Interviewer: The target is UPF0235 protein ACP_2305 from Acidobacterium capsulatum.

Target sequence: MIPAGLVRETPTGAVLAVRVTPRASRSSFQGVLEKEGQTMLRVALHAPPIDGRANEELLDFLARQLDLPGSSLEIIRGLQSREKLVRMTGMSVKELESLLLPLLRRFLTAQA

Starting nanobody: QVQLQESGGGLVQPGGSLRLSCAASGRTLSDYAASWFRQAPGKEREFVAVATAGTGRAFYADSVQGRFTVSRDDAKNTVYLQMNSLKPEDTAVYYCAIHYRDAIEAEDFYWGQGTQVTVSS

Predicted complex (target, then binder):
Amino acid sequence: MIPAGLVRETPTGAVLAVRVTPRASRSSFQGVLEKEGQTMLRVALHAPPIDGRANEELLDFLARQLDLPGSSLEIIRGLQSREKLVRMTGMSVKELESLLLPLLRRFLTAQA
Amino acid sequence: QVQLQESGGGLVQPGGSLRLSCAASGRTLSDYAASWFRQAPGKEREFVAVATAGTGRAFYADSVQGRFTVSRDDAKNTVYLQMNSLKPEDTAVYYCAIHYRDAIEAEDFYWGQGTQVTVSS
Repeated sequence: MIPAGLVRETPTGAVLAVRVTPRASRSSFQGVLEKEGQTMLRVALHAPPIDGRANEELLDFLARQLDLPGSSLEIIRGLQSREKLVRMTGMSVKELESLLLPLLRRFLTAQA
Repeated sequence: QVQLQESGGGLVQPGGSLRLSCAASGRTLSDYAASWFRQAPGKEREFVAVATAGTGRAFYADSVQGRFTVSRDDAKNTVYLQMNSLKPEDTAVYYCAIHYRDAIEAEDFYWGQGTQVTVSS
């Protein structure tokens, strides 16, 4: 089960909250973070946190992991921040949660 | 007060084309993302397409990808939806909306009144 606040519904699609850790050796999921009542998916990226390269890497990584077209993902908030909101255009929250659960299960059971 | 008025709907045969228009007043469209939604009888309103502010980027629902094109003419304060290869499943009331990129709640969207599109033999 996906923690409350990690994903939420919007009219244009489900939105995923992400916290990026830059300059990692490879892109990977790093767990779930709670900060000030906000739940975020920790994602390590190889790219530096500056300009569009980290953003492109983030979207490419998420698209590959979720088996989605890259054209369906957009960073709607936090283009210049390590804390970002990524919309999966046209996707319901239930659909997004079902895709995320197998990818995140090991982190969620450790927190329960 | 924002006003959005859709037009261009109608009856068309399967495989046909229609172009919808959404004229905005009370707000300068260029500051907003503009989106199209549709609602078929008995179903929830669903996302169709969005054009970001300015030029260049559009995002589409899977069901319309490759058949529909959203565009904007900021000088005319108008958004368009070109619908090609129409199917009976596209039958719905089509709504336009404008919103900031980071709008999350439906109440942060400005909604139009809708235009009917019917795809039938």

Designer: Every structure and binding outcome discussed here is computed, not measured.

Interviewer: Numbering sequentially along each chain, the first trial puts tyrosine in place of Arg101, Asp102 and Phe109, all in the binder's CDR3. What happens?

Designer: Arg101 starts out salt-bridged to the target's Glu74 and resting on Ile76. Asp102 grazes the target's Ile76 and Arg77, while Phe109 lies against Pro11 and Thr12. The variant ranks lower than the start, with no reliable pose. The blame cannot be divided among the substitutions.

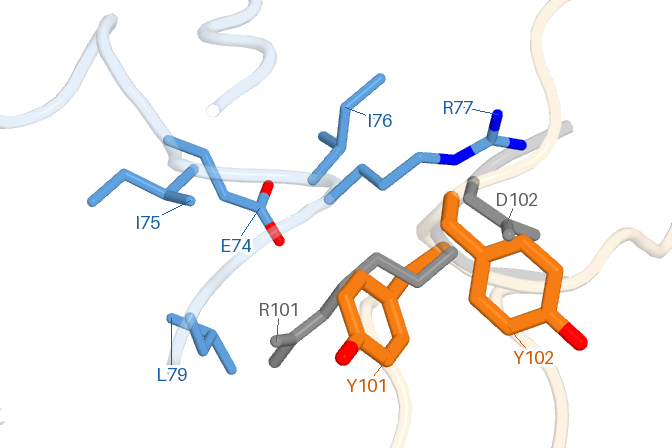
Tyrosines in place of Arg101 and Asp102 near the target's Glu74, Ile76 and Arg77, with old side chains gray, new ones orange and target residues blue. The close-ups each come from a single predicted structure, whose polar contacts are dashed; a bond that most other predictions lack is treated as absent in the text.

Interviewer: What about lysine in place of Asp102, alone?

Designer: The aspartate only skims the target's Ile76 and Arg77. Lysine brings a predicted loss, and the placement is again uncertain. A positive charge may be unwelcome beside that arginine.

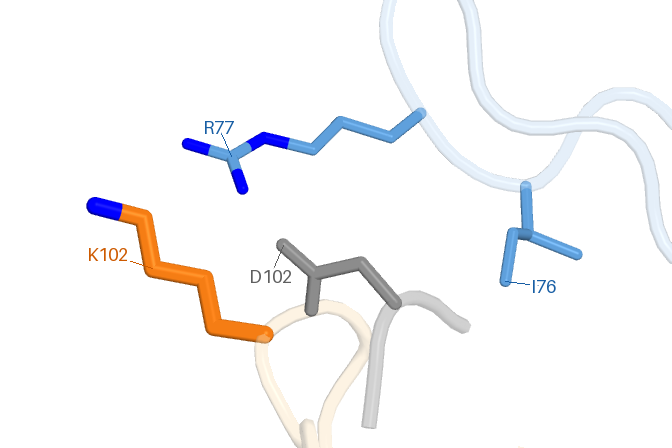
Lysine in place of Asp102, laid onto the earlier pose beside the target's Ile76 and Arg77.

Interviewer: And arginine in place of Thr52, in CDR2?

Designer: The threonine hardly reaches the target's Glu74. This is a large predicted gain and becomes the running best. Arg52 forms a salt bridge with Glu74 and hydrogen bonds to the target's Thr89 and the backbone of Ser71. Its length and charged tip probably let it span these polar groups. The binder's Arg101 and Ala103 also gain backbone hydrogen bonds to the target's Arg87, and framework Phe37 meets the target's Thr12.

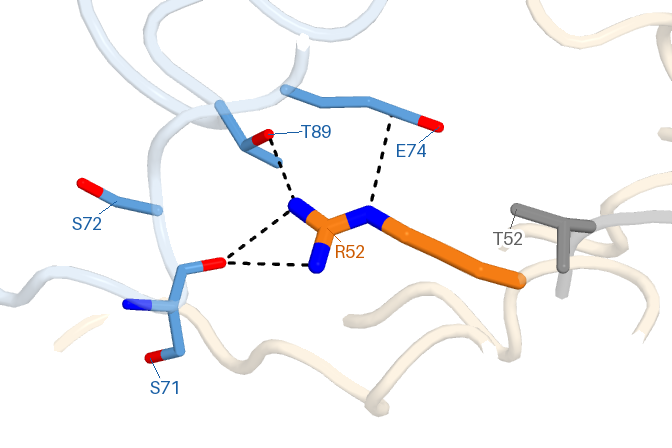
Arginine in place of Thr52, with the target's Ser71, Ser72, Glu74 and Thr89.

Interviewer: How does proline in place of Tyr100 fare?

Designer: That CDR3 tyrosine has no lasting contact with the target. The ranking is essentially unchanged, so the running best stays. Proline makes no steady contact either, and although the binder's Phe109 slips off the target's Thr12, the loop seems to tolerate the rigid residue.

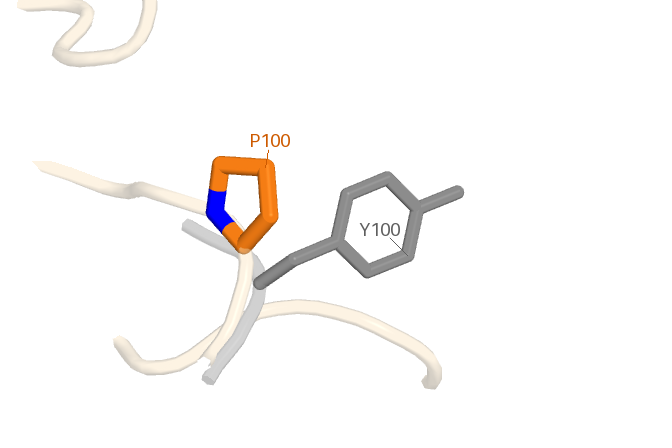
Proline in place of Tyr100, with no target residue close enough to draw.

Interviewer: Next is glutamate in place of Arg57, in CDR2.

Designer: The arginine brushes the target's Ser71. Reversing the charge makes no real predicted difference and is not kept. Glutamate brushes the same serine, suggesting that charge matters little at this edge of the interface.

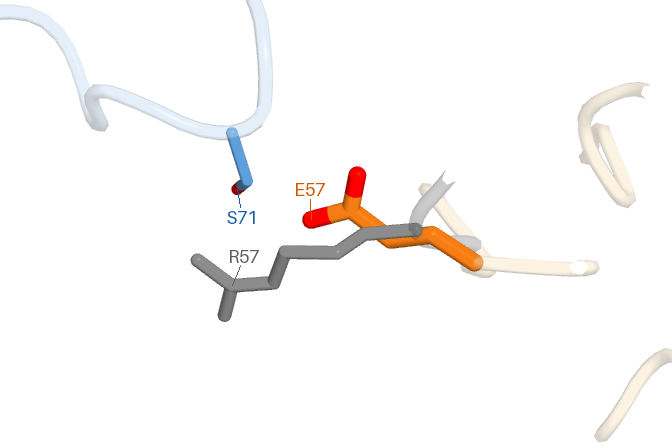
Glutamate in place of Arg57, near the target's Ser71.

Interviewer: What does tyrosine in place of Arg101 do by itself?

Designer: In the running best, Arg101 lies against the target's Glu74 and Ile76, with its backbone bonded to Arg87. The variant is predicted to bind much more weakly. Tyrosine keeps Ile76 and the backbone bond but loses Glu74, and the binder's Ala103 loses its bond to Arg87. A flexible, positive side chain probably suits the acidic neighbor better than a stiff ring does.

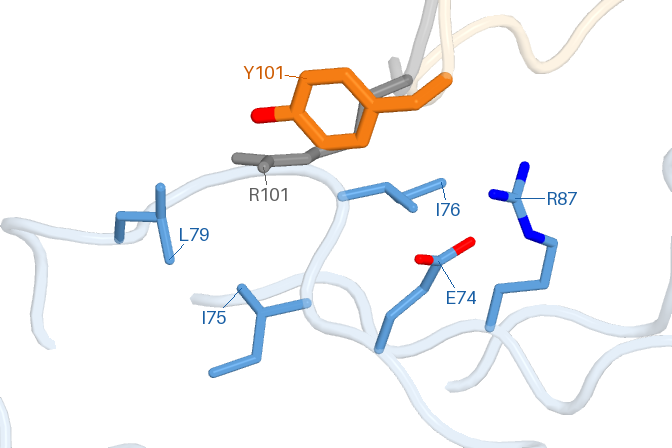
Tyrosine in place of Arg101, with the target's Glu74, Ile76 and Arg87.

Interviewer: And tyrosine in place of Phe109, also by itself?

Designer: The phenylalanine covers the target's Pro11 and Thr12, in a loop. Tyrosine ranks higher and joins the running best. The ring keeps its packing and adds a hydrogen bond to Thr12, so the hydroxyl is the likely benefit. The binder's Glu105 also gains a salt bridge with the target's Arg8. This substitution was part of the first trial, which shows how a combination can hide a useful change.

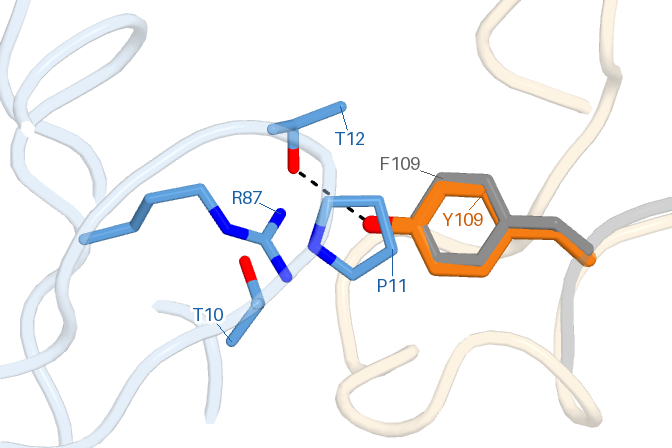
Tyrosine in place of Phe109, beside the target's Pro11 and Thr12.

Interviewer: Now glycine in place of Ser35, tyrosine in place of Arg101 and valine in place of Ile104.

Designer: Ser35, in CDR1, grazes the target's Thr12. Arg101 meets the target's Glu74, Ile76 and Arg87, and Ile104, in CDR3, rests on Arg8, Thr10 and Arg77. The result is a large predicted loss, without a dependable pose. Tyr101 was costly alone and could account for it, leaving the other substitutions unjudged.

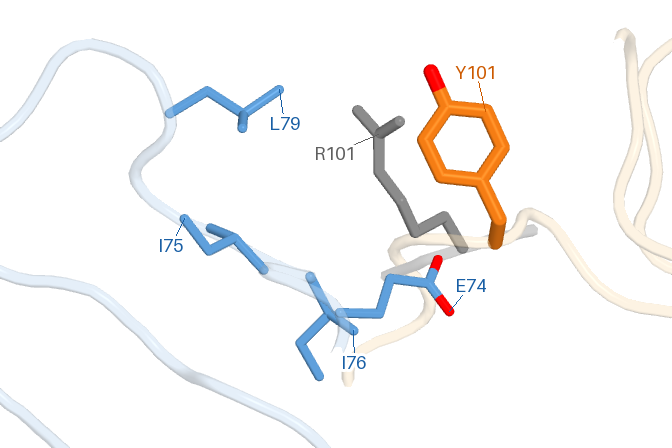
Tyrosine in place of Arg101, laid onto the earlier pose near the target's Glu74 and Ile76.

Interviewer: What about tyrosine in place of Arg52, glutamate in place of Asp102 and tyrosine in place of Ala106?

Designer: Arg52 links the target's Ser71, Glu74 and Thr89. Asp102 now leans on the target's Arg77 with a backbone hydrogen bond, and Ala106, in CDR3, skims Pro11. Together they rank lower. Tyr106 settles against Pro11, but Tyr52 keeps only the Thr89 bond, and Glu102 loosens from Arg77. The missing salt bridge is a plausible cause, though this trial does not isolate it.

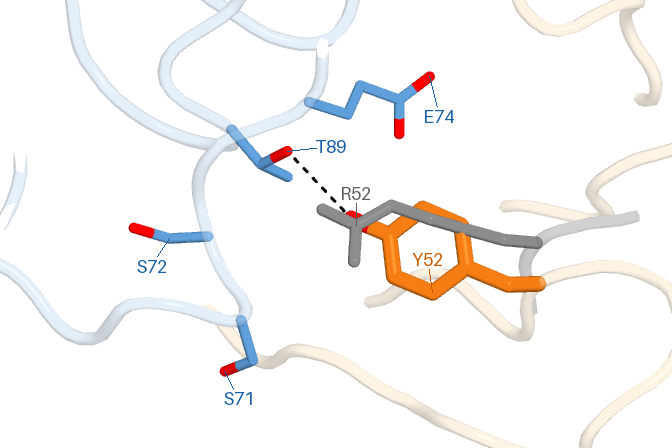
Tyrosine in place of Arg52, with the target's Ser71, Glu74 and Thr89.

Interviewer: Then glycine in place of Arg57, threonine in place of Asp102 and valine in place of Ala106?

Designer: Arg57 and Ala106 make glancing contact with the target's Ser71 and Pro11, respectively, while Asp102 holds its Arg77. This variant ranks far lower and has no trustworthy placement. I suspect the removal of Asp102, given the lysine result, but the others may contribute.

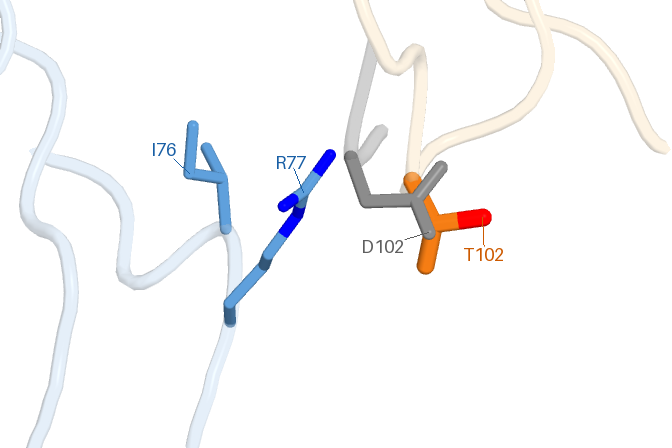
Threonine in place of Asp102, laid onto the earlier pose by the target's Ile76 and Arg77.

Interviewer: How about arginine in place of Glu105?

Designer: This CDR3 glutamate forms the salt bridge with the target's Arg8. The ranking holds about level, and the running best stays. Arg105 merely brushes the target's Pro11, and the binder's Ile104 loses contact with Arg8. The bridge apparently adds little, as is common for ion pairs exposed to water.

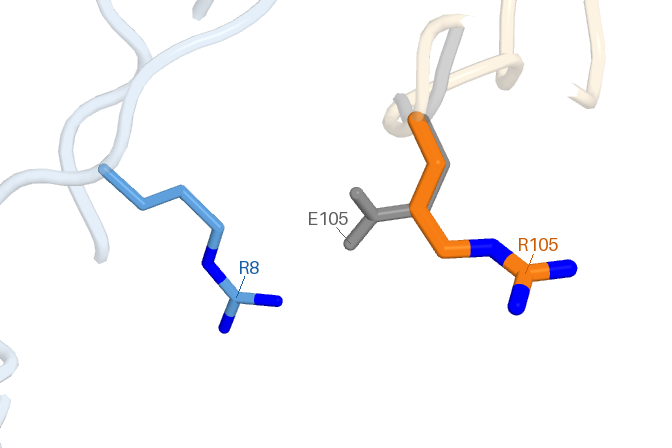
Arginine in place of Glu105, near the target's Arg8.

Interviewer: And asparagine in place of His99?

Designer: The histidine, in CDR3, lightly touches the target's Thr12. Asparagine is predicted to bind more weakly. It grazes the target's Thr12 and Arg87, and the binder's Tyr109 gains a hydrogen bond to Arg87, but framework Phe47 loses Thr12. Histidine may help organize the packing there, though these mixed changes give no clear explanation.

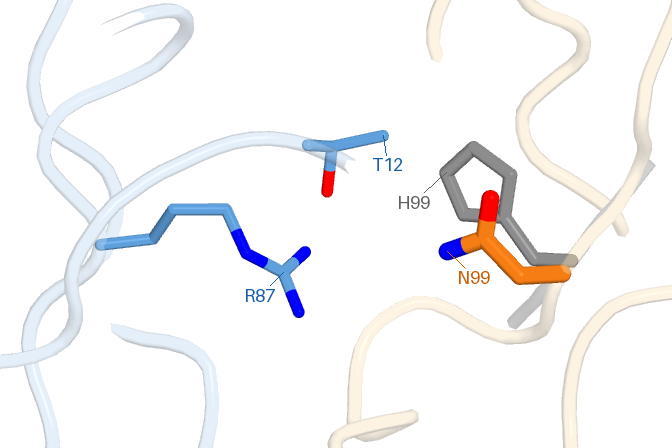
Asparagine in place of His99, with the target's Thr12 and Arg87.

Interviewer: What does leucine in place of Ile104 give?

Designer: The isoleucine sits against the target's Arg8, Thr10 and Arg77, all on strands. The prediction scarcely moves, so Ile104 stays. Leucine keeps those contacts and reaches the target's Leu85. Either hydrophobic shape seems to fit, and an extra contact need not mean a gain.

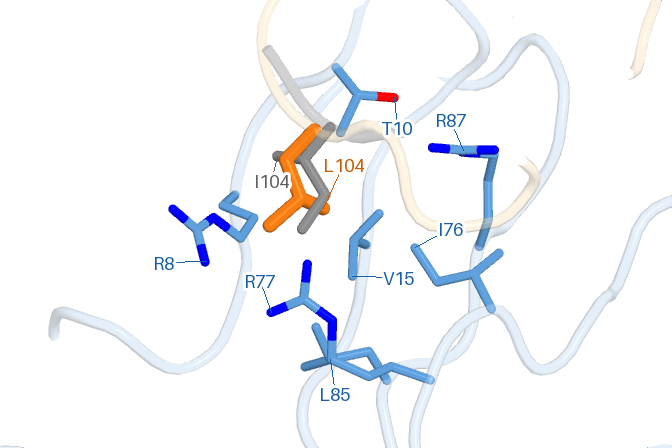
Leucine in place of Ile104, among the target's Arg8, Thr10, Arg77 and Leu85.

Interviewer: Next, tyrosine in place of His99, proline in place of Arg101 and phenylalanine in place of Tyr109.

Designer: His99 skims the target's Thr12, Arg101 meets its Glu74, Ile76 and Arg87, and Tyr109 covers its Pro11 and Thr12, hydrogen bonding to the latter. The outcome is a large predicted loss. Tyr99 presses against Thr12, but Pro101 retains only the backbone bond to Arg87, and Phe109 gives up the hydrogen bond. Undoing the earlier gain at position 109 and shortening the side chain at 101 probably both hurt.

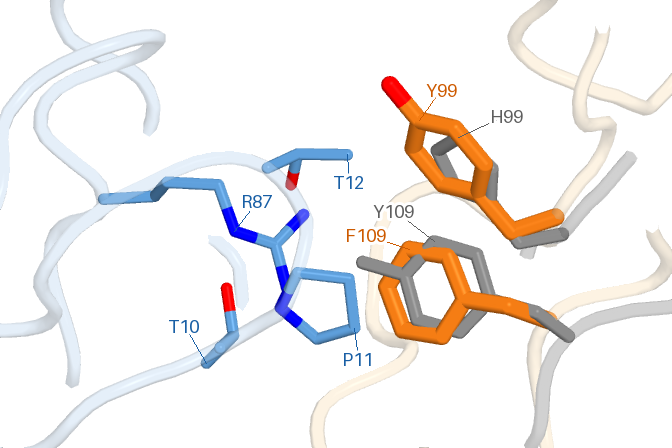
Phenylalanine in place of Tyr109 and tyrosine in place of His99, near the target's Pro11, Thr12 and Arg87.

Interviewer: What about threonine in place of Ala58, methionine in place of Ile104 and arginine in place of Glu105?

Designer: Ala58, in CDR2, has no steady target contact. Ile104 rests on the target's Arg8, Thr10 and Arg77, and Glu105 pairs with that Arg8. The combination ranks higher, and all three enter the running best. Met104 keeps Arg8 and Thr10 and trades Arg77 for the target's Val15 and Leu85. Thr58 makes no steady contact, Arg105 only brushes the target's Pro11, and the binder's Asp102 eases off Arg77. Flexible methionine reaching hydrophobic residues is an appealing explanation, since Arg105 alone was neutral, but neither Met104 nor Thr58 is tested separately.

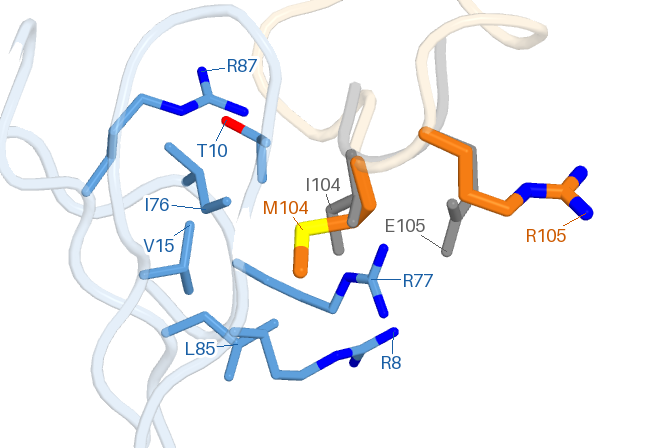
Methionine in place of Ile104 and arginine in place of Glu105, with the target's Arg8, Thr10, Val15 and Leu85.

Interviewer: And leucine in place of Asp102?

Designer: The aspartate is back to grazing the target's Ile76 and Arg77. Leucine ranks far lower, with no reliable pose. Such light contact does not explain so large a loss. The aspartate may shape CDR3 or complement the charge of Arg77, and since the glutamate variant also ranked lower, charge alone may not suffice.

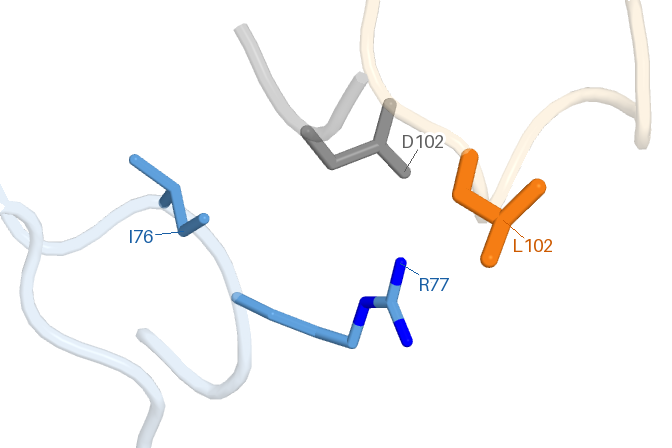
Leucine in place of Asp102, laid onto the earlier pose beside the target's Ile76 and Arg77.

Interviewer: Which design is best overall?

Designer: The one carrying Arg52, Thr58, Met104, Arg105 and Tyr109. It ranks far higher than the start, and its interface is predicted with confidence.

Final sequence: QVQLQESGGGLVQPGGSLRLSCAASGRTLSDYAASWFRQAPGKEREFVAVARAGTGRTFYADSVQGRFTVSRDDAKNTVYLQMNSLKPEDTAVYYCAIHYRDAMRAEDYYWGQGTQVTVSS

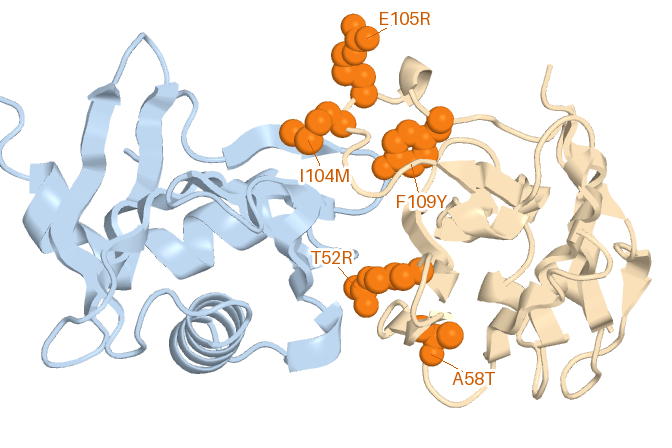
The whole final complex, with the target pale blue, the binder pale orange and side chains that differ from the start as orange spheres.

Interviewer: So what does this target want from a binder?

Designer: The predictions favor arginine at binder position 52, linking the target's Ser71, Glu74 and Thr89. They favor Arg101 against the target's Glu74 and Ile76, with backbone bonds from binder positions 101 and 103 to its Arg87. At 109 they prefer tyrosine, which both covers the target's Pro11 and Thr12 and offers a hydrogen bond. Position 104 suits a hydrophobic side chain, possibly best a methionine reaching the target's Val15 and Leu85.

The binder's Phe37, Phe47 and Trp111 pack around the target's Pro11 and Thr12, and its Phe59 lies against the target's Ser71, Ser72 and Thr89, though none of these aromatics is varied. Binder positions 57, 100 and 105 tolerate the single substitutions tried. The predictions argue against replacing Arg101, Asp102 or His99: every variant that does so ranks lower, even where the original residue hardly touches the target.